The surface this antibody covers has two characters. A pair of strands presents several arginines and an aspartate, while the neighboring helices and loops offer leucines, prolines and a tryptophan, with glutamates nearby. It belongs to a MerR family transcriptional regulator from Pseudomonadota.

The target sequence: MQIGEIASATGISRDTLRFYEKRGLLSARRGANGYRDYAPEAVGWLRYIRTAQQLGFSLKEIEADLPLLAAPEASAEQLRAALQAKMAEIDQRIAGLTALRGELARRLGEPMAECPLR

The starting antibody Fv, numbered sequentially along each chain: VH: EVQLVQSGAEVKKPGESLKISCKGSGYNVNFYYIGWVRQMPGKGLEWMGDILPGYNRITYSEKFKVQVTISADKSISTAYLQWSSLKASDTAMYYCARPHPGVFAGTQQYFDYWGQGTLVTVSS VL: DIVMTQTPLSLSVTPGQPASISCRSSQSLVDDDGDTYLHWYLQKPGQSPQLLIYKVSNRYSGVPDRFSGSGSGTDFTLKISRVEAEDVGVYYCSQGFQLPYTFGQGTKVEIK

Predicted starting complex, target first:
Amino acid sequence: MQIGEIASATGISRDTLRFYEKRGLLSARRGANGYRDYAPEAVGWLRYIRTAQQLGFSLKEIEADLPLLAAPEASAEQLRAALQAKMAEIDQRIAGLTALRGELARRLGEPMAECPLR
Amino acid sequence: EVQLVQSGAEVKKPGESLKISCKGSGYNVNFYYIGWVRQMPGKGLEWMGDILPGYNRITYSEKFKVQVTISADKSISTAYLQWSSLKASDTAMYYCARPHPGVFAGTQQYFDYWGQGTLVTVSS
Amino acid sequence: DIVMTQTPLSLSVTPGQPASISCRSSQSLVDDDGDTYLHWYLQKPGQSPQLLIYKVSNRYSGVPDRFSGSGSGTDFTLKISRVEAEDVGVYYCSQGFQLPYTFGQGTKVEIK
Repeated sequence: MQIGEIASATGISRDTLRFYEKRGLLSARRGANGYRDYAPEAVGWLRYIRTAQQLGFSLKEIEADLPLLAAPEASAEQLRAALQAKMAEIDQRIAGLTALRGELARRLGEPMAECPLR
Repeated sequence: EVQLVQSGAEVKKPGESLKISCKGSGYNVNFYYIGWVRQMPGKGLEWMGDILPGYNRITYSEKFKVQVTISADKSISTAYLQWSSLKASDTAMYYCARPHPGVFAGTQQYFDYWGQGTLVTVSS
Repeated sequence: DIVMTQTPLSLSVTPGQPASISCRSSQSLVDDDGDTYLHWYLQKPGQSPQLLIYKVSNRYSGVPDRFSGSGSGTDFTLKISRVEAEDVGVYYCSQGFQLPYTFGQGTKVEIK
């Protein structure tokens, strides 16, 4: 796929795709015509990156999972453990956001001078 | 550890079919290209094409695209190189090789791991 | 196709002496990110090729520091500062810039 096709399939801007490429999160190889050719399989990876960033994971955190997510099939236990660990991190973020939302909801029924966000 | 293990040497006659294999281990084979490289007796290296097994994405060098078929069985982490009708000129050593992993489904376009080679001899 | 041309095609070296191999590409191997996709392999007698140098000058893991690569654009050089008996074999330059990937003709290095 060319960069325009990837941008259309993912909803990610060309500038962001170039940034991911410069960061080493995306790569392509040049065809005989000299143009970059991106693997169609990158669409799923790019959607994962975008979603992880929206959930508050840094690019460094996302990059740290690359070698483990690409682990050989012979280490299926390692891949499962890595996915379970990532889910646990996500669960902790969900719990923290839920607690914060709960605190804001509780404070809506109280005088504003006692709000901990002030 | 990363390994690429190829099928054994073959002695064939012109007109016969042949399928040789390259099994990857020590990494997730389905996410990395496996390339095929030919070396004719006393000659240099020639890239023939590659496959991304998890997605069955196949690319051929123009020179080889009508001469061979590249395929894979992702369930057993194995890539194949196949001839429907061998010629004496197909006598060569055939290597599989993995490009260095870049990003997910990407590649750094230099081969850091090579199979041991499969010698194919085609003679009357 | 990008043509890779090596010189010399054969080299006899006294042990402990330096060796130098040149590689020229038919077009620039420099990508718009500034990387140059020129690589060097060694094929020892009876063995598979092994990666020595990637992207002009980077030694692959386990490669001795007597091997060094240099060059730019279309002209590249592999140097062995002190040739040892284990360095005999055929050296190939290769481009990974665009498909189809191509190799030089090879330079056979022997001990005399």

Every structure and outcome here is a computer prediction, and none has been measured.

Heavy-chain Phe31Arg + Arg57Tyr outperforms the starting design in silico. In CDR-H1, Phe31 rested on target Ala70, whereas arginine forms a salt bridge with target Glu41 and a hydrogen bond to the Leu69 backbone. In CDR-H2, Tyr57 replaces a salt bridge to target Asp37 with a hydrogen bond and packing, and also bonds to the Met1 backbone. The pose shifts too, so credit is hard to divide. Both edits carry forward as the current lead.

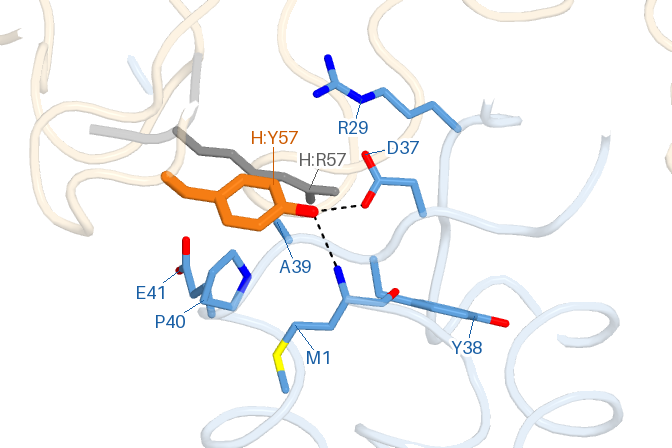
Heavy-chain Arg57Tyr, old side chain in gray and new in orange, with target residues including Met1, Asp37 and Pro40 in blue. Each close-up shows one of several predicted models, with close polar atoms joined by dashes; a bond that most other predictions lack is treated as absent in the text.

Heavy-chain Asp50Glu with light-chain Phe97Leu + Leu99Phe scores below the current lead. Glu50 keeps the salt bridge to target Arg29, but Leu97 only grazes target Arg30, where phenylalanine packed. Phe99 moves a backbone hydrogen bond from target Arg30 to Gly31. A looser hold on Arg30 may be the cost.

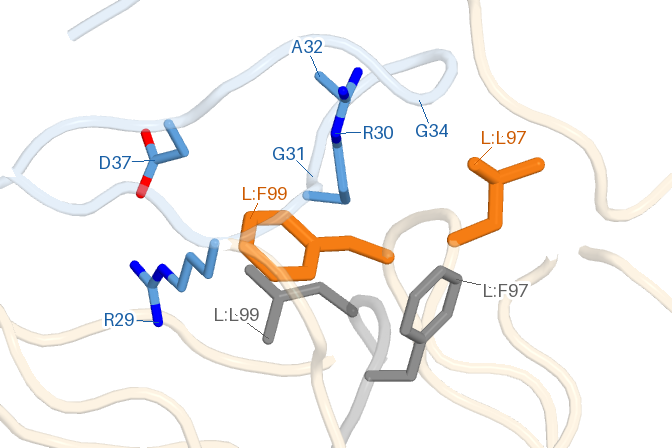
Light-chain Phe97Leu + Leu99Phe beside target Arg29, Arg30 and Gly31.

With heavy-chain Ala105Pro and light-chain Asp31Glu + Asp32Thr, the modelled interface improves. Pro105 packs against target Glu41, which alanine hardly reached, and may stiffen CDR-H3, where Phe104 moves onto target Leu26 and Ser27. Thr32 gives up salt bridges to target Arg30 and Arg36, but the longer Glu31 now spans both. All three edits are kept.

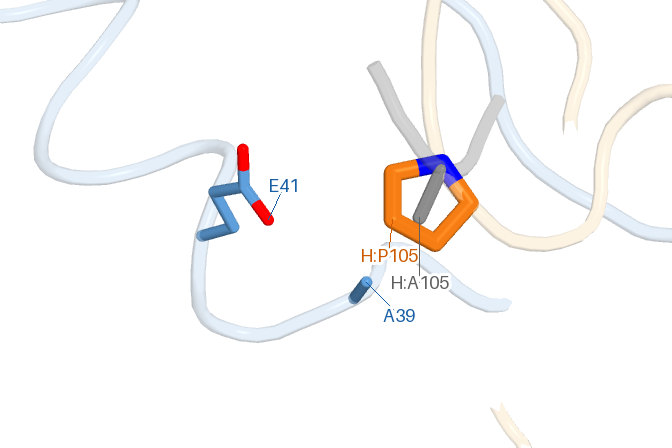
Heavy-chain Ala105Pro with target Ala39 and Glu41.

Heavy-chain Arg31Asn + Tyr33Thr + Gly106His lowers predicted affinity. Asn31 loses the salt bridge to target Glu41, and Thr33 loses the ring that lay against target Arg29. His106 adds packing there and a hydrogen bond to the target's Ala39 backbone, apparently too little to compensate.

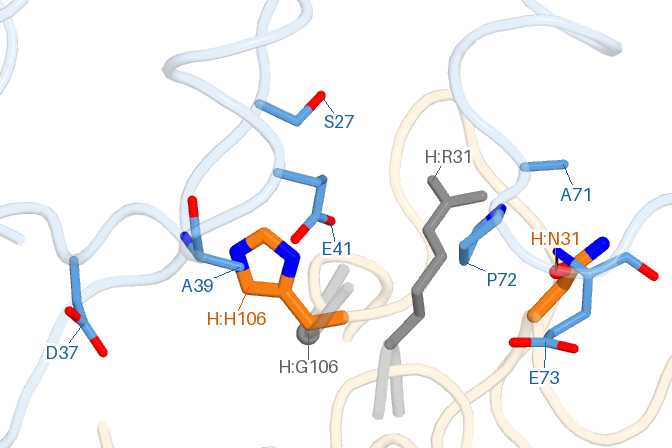
Heavy-chain Arg31Asn + Gly106His near target Ala39, Glu41 and Pro72.

The variant combining heavy-chain Tyr55Asn + Thr59Tyr with light-chain Glu31Gly underperforms in silico. Each edit removes something: Asn55 no longer covers target Glu41, Tyr59 drops the hydrogen bond to target Arg29, and glycine has no side chain to pair with target Arg30 and Arg36. Any of these could contribute.

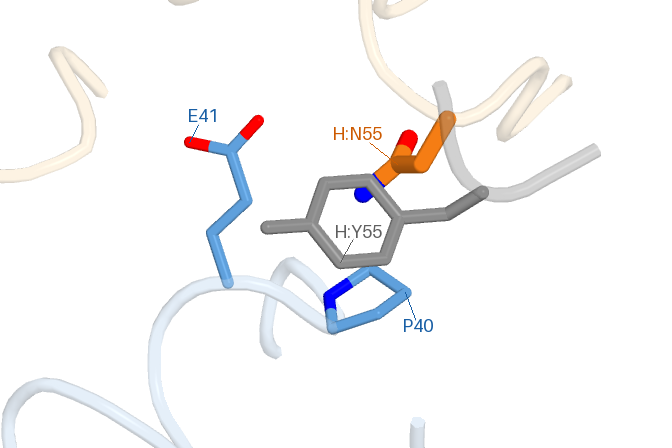
Heavy-chain Tyr55Asn next to target Pro40 and Glu41.

Heavy-chain Tyr57Phe + Phe104Ile with light-chain Leu99Ile scores far below the current lead. Lacking a hydroxyl, Phe57 cannot hydrogen bond to target Met1 or Asp37. Ile104 loses touch with target Ser27, and Ile99 with target Arg29. These swaps look conservative, but isoleucine branches close to the backbone and fills space differently from leucine or a flat ring.

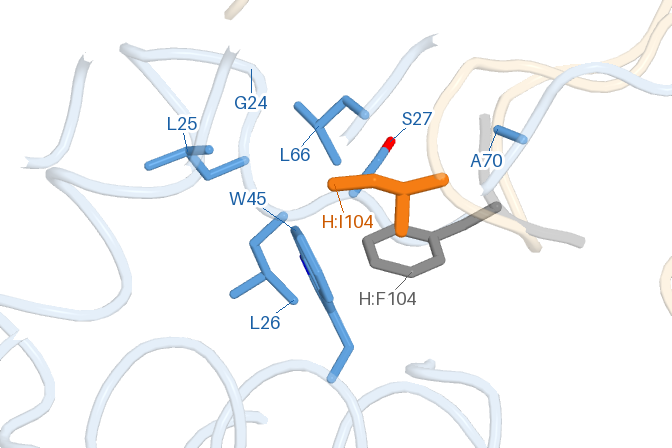
Heavy-chain Phe104Ile among target Leu25, Leu26, Ser27 and Trp45.

Under heavy-chain Pro99Leu + Thr107Pro, the modelled interface deteriorates. Leu99 gains only a glancing contact with target Arg29, and Pro107 loosens threonine's packing on target Ser27 and Ala28. Because proline restricts the backbone, relocating one plausibly reshapes CDR-H3, and heavy-chain Val103 does leave target Leu66.

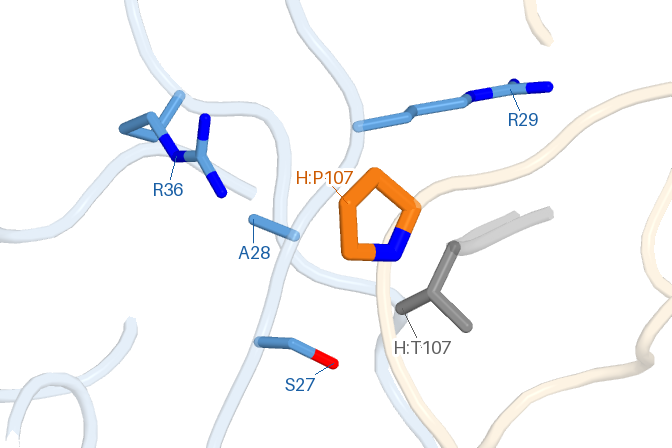
Heavy-chain Thr107Pro alongside target Ser27, Ala28 and Arg29.

Heavy-chain Tyr57Leu + Thr107Trp underperforms the current lead in silico. Tryptophan reaches well beyond threonine, onto target Arg29, Asp37, Tyr38 and Ala39. However, Leu57 keeps none of tyrosine's contacts, and heavy-chain Phe104 slips off target Leu26 and Ser27. A larger footprint at one position need not repay losses elsewhere.

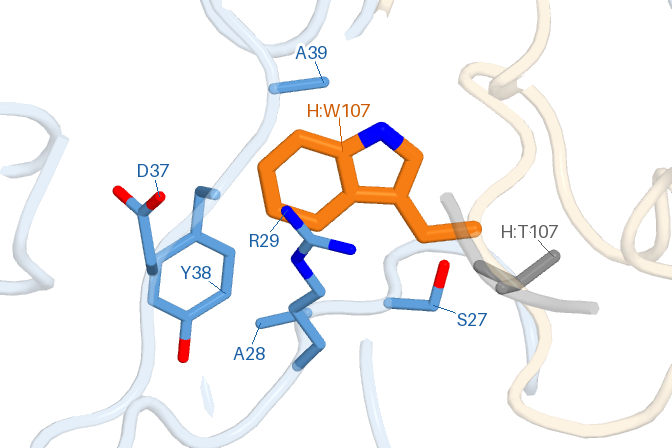
Heavy-chain Thr107Trp with target Ser27 to Arg29 and Asp37 to Ala39.

For heavy-chain Arg31Tyr + Gly106Lys, predicted affinity decreases. Tyr31 lies against target Glu41 and Pro72 but has no charge to sustain the salt bridge. Lys106, like the glycine before it, scarcely meets the target, and heavy-chain Val103 and Phe104 both shed packing.

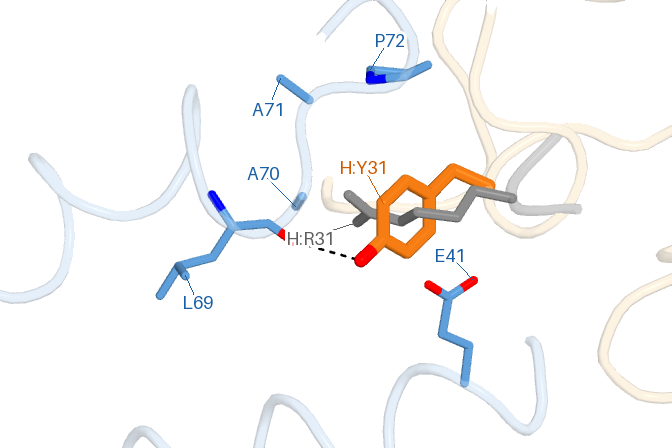
Heavy-chain Arg31Tyr near target Glu41 and Pro72, with the old binder laid onto the new pose.

Heavy-chain Arg31Met with light-chain Leu99Gln scores below the current lead. Methionine is long enough to touch target Glu41 but cannot pair with its charge. Gln99 preserves the backbone hydrogen bond to target Arg30 while losing leucine's packing on Arg29. The pose also shifts, so the cause may extend beyond these positions.

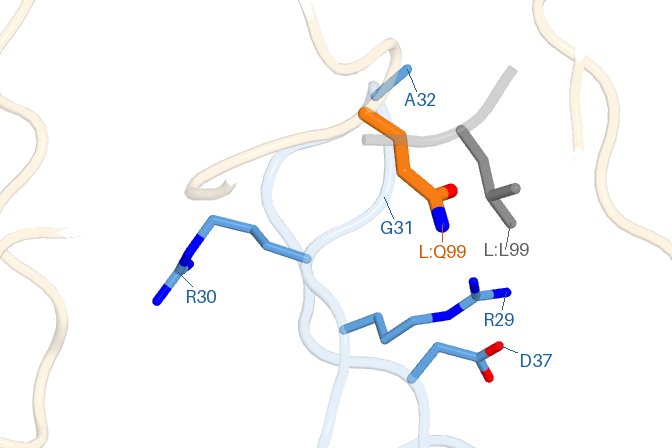
Light-chain Leu99Gln beside target Arg29, Arg30 and Gly31.

With heavy-chain Asp50Gln + Leu52Phe, predicted affinity falls steeply. Asp50 formed a salt bridge with target Arg29, and Leu52 sat at the edge of target Ala39 and Pro40. The variant cannot be placed reliably on the target, so lost charge and added bulk are only candidate explanations.

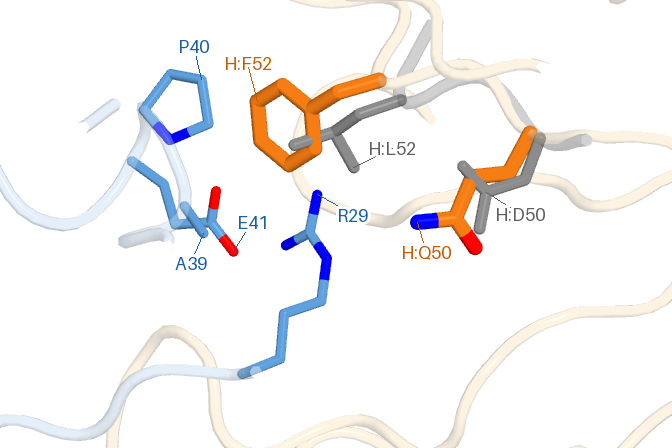
Heavy-chain Asp50Gln + Leu52Phe with target Arg29, Ala39 and Pro40.

Heavy-chain Tyr57Arg, a return to the starting residue, underperforms in silico. Arginine regains its salt bridge with target Asp37 but gives up the packing on that residue and the hydrogen bond to the Met1 backbone. This single edit isolates tyrosine's advantage, suggesting that a ring tipped with a hydroxyl suits this spot better than a complementary charge.

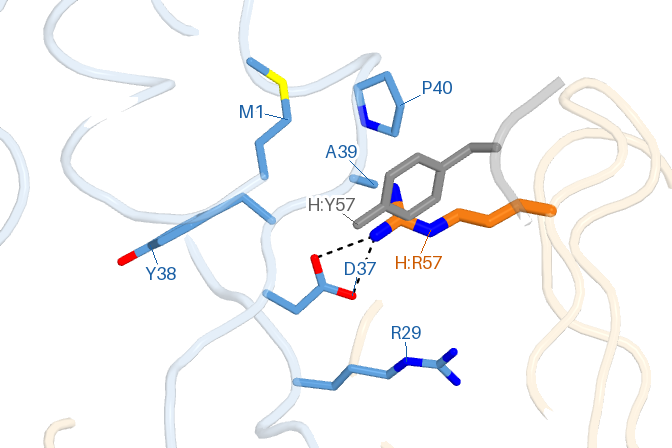
Heavy-chain Tyr57Arg near target Met1, Asp37 and Pro40.

Heavy-chain Asp50Met + Tyr55Thr scores far below the current lead. The edits remove the acid paired with target Arg29 and the ring covering target Pro40 and Glu41, and no trustworthy pose emerges. Both variants that neutralize heavy-chain position 50 thus fare very poorly, which points to its charge, although neither changes it alone.

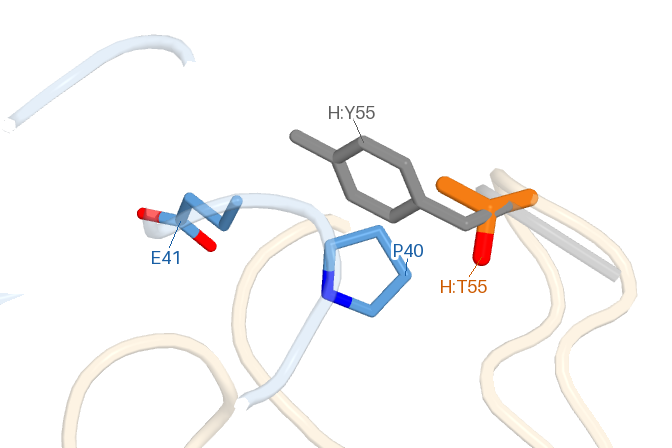
Heavy-chain Tyr55Thr by target Pro40 and Glu41, with the variant laid onto the earlier design's pose.

With heavy-chain Gln108Glu, predicted affinity increases, and the edit joins the current lead. Neither side chain makes a lasting target contact, so direct interactions do not explain the gain. Elsewhere, heavy-chain Leu52 settles against target Ala39 and light-chain Thr32 hydrogen bonds to target Arg36. A subtle loop adjustment or longer-range attraction to the target's arginines is possible.

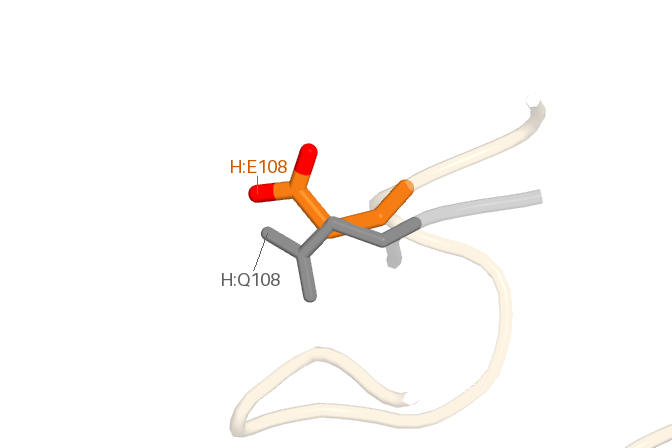
Heavy-chain Gln108Glu, with no target residue close enough to draw.

After heavy-chain Arg31Lys + Phe104Pro with light-chain Glu31Asp, the modelled interface deteriorates sharply. Lysine retains the salt bridge to target Glu41 but loses arginine's contacts with Leu69. Pro104 falls short of target Leu66, and the shorter light-chain Asp31 pairs with target Arg30 but not Arg36. Every charge is preserved, so reach and shape probably matter too.

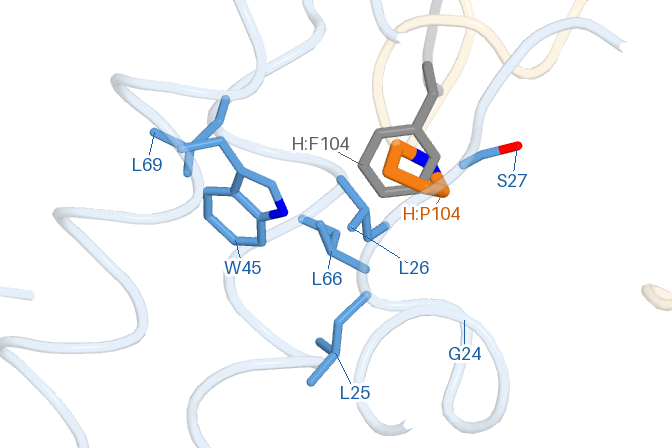
Heavy-chain Phe104Pro among target Leu25, Leu26, Ser27 and Leu66.

The best design overall carries heavy-chain Phe31Arg + Arg57Tyr + Ala105Pro + Gln108Glu and light-chain Asp31Glu + Asp32Thr. It scores far above the start, with moderate confidence in its predicted interface.

Its sequence: VH: EVQLVQSGAEVKKPGESLKISCKGSGYNVNRYYIGWVRQMPGKGLEWMGDILPGYNYITYSEKFKVQVTISADKSISTAYLQWSSLKASDTAMYYCARPHPGVFPGTEQYFDYWGQGTLVTVSS VL: DIVMTQTPLSLSVTPGQPASISCRSSQSLVETDGDTYLHWYLQKPGQSPQLLIYKVSNRYSGVPDRFSGSGSGTDFTLKISRVEAEDVGVYYCSQGFQLPYTFGQGTKVEIK

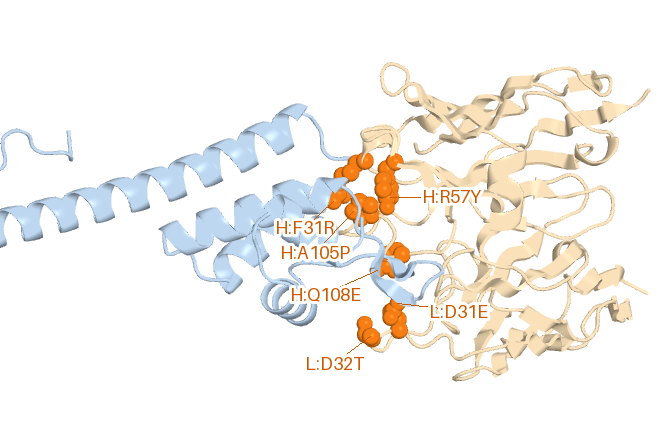
The whole final complex, target in pale blue and binder in pale orange, with side chains that differ from the start as orange spheres.

Against this target, the predictions favor acids that reach the strand arginines: heavy-chain Asp50 for target Arg29, and light-chain Glu31 for target Arg30 and Arg36. Heavy-chain Tyr33 and light-chain Phe97 and Leu99 supply packing around those pairs. The target's acids call for different partners, with heavy-chain Arg31 and Tyr55 at Glu41 and heavy-chain Tyr57 at Asp37. In CDR-H3, the preferred arrangement sets Phe104 against the target's leucines, with Pro105, Thr107 and Glu108 beside it.

Only heavy-chain Tyr57 and Glu108 are supported by single edits, and the other preferences are inferred from combinations. On that evidence, the predictions argue against neutralizing heavy-chain positions 31 or 50, shortening light-chain Glu31, or trading the interface's aromatic rings for smaller side chains.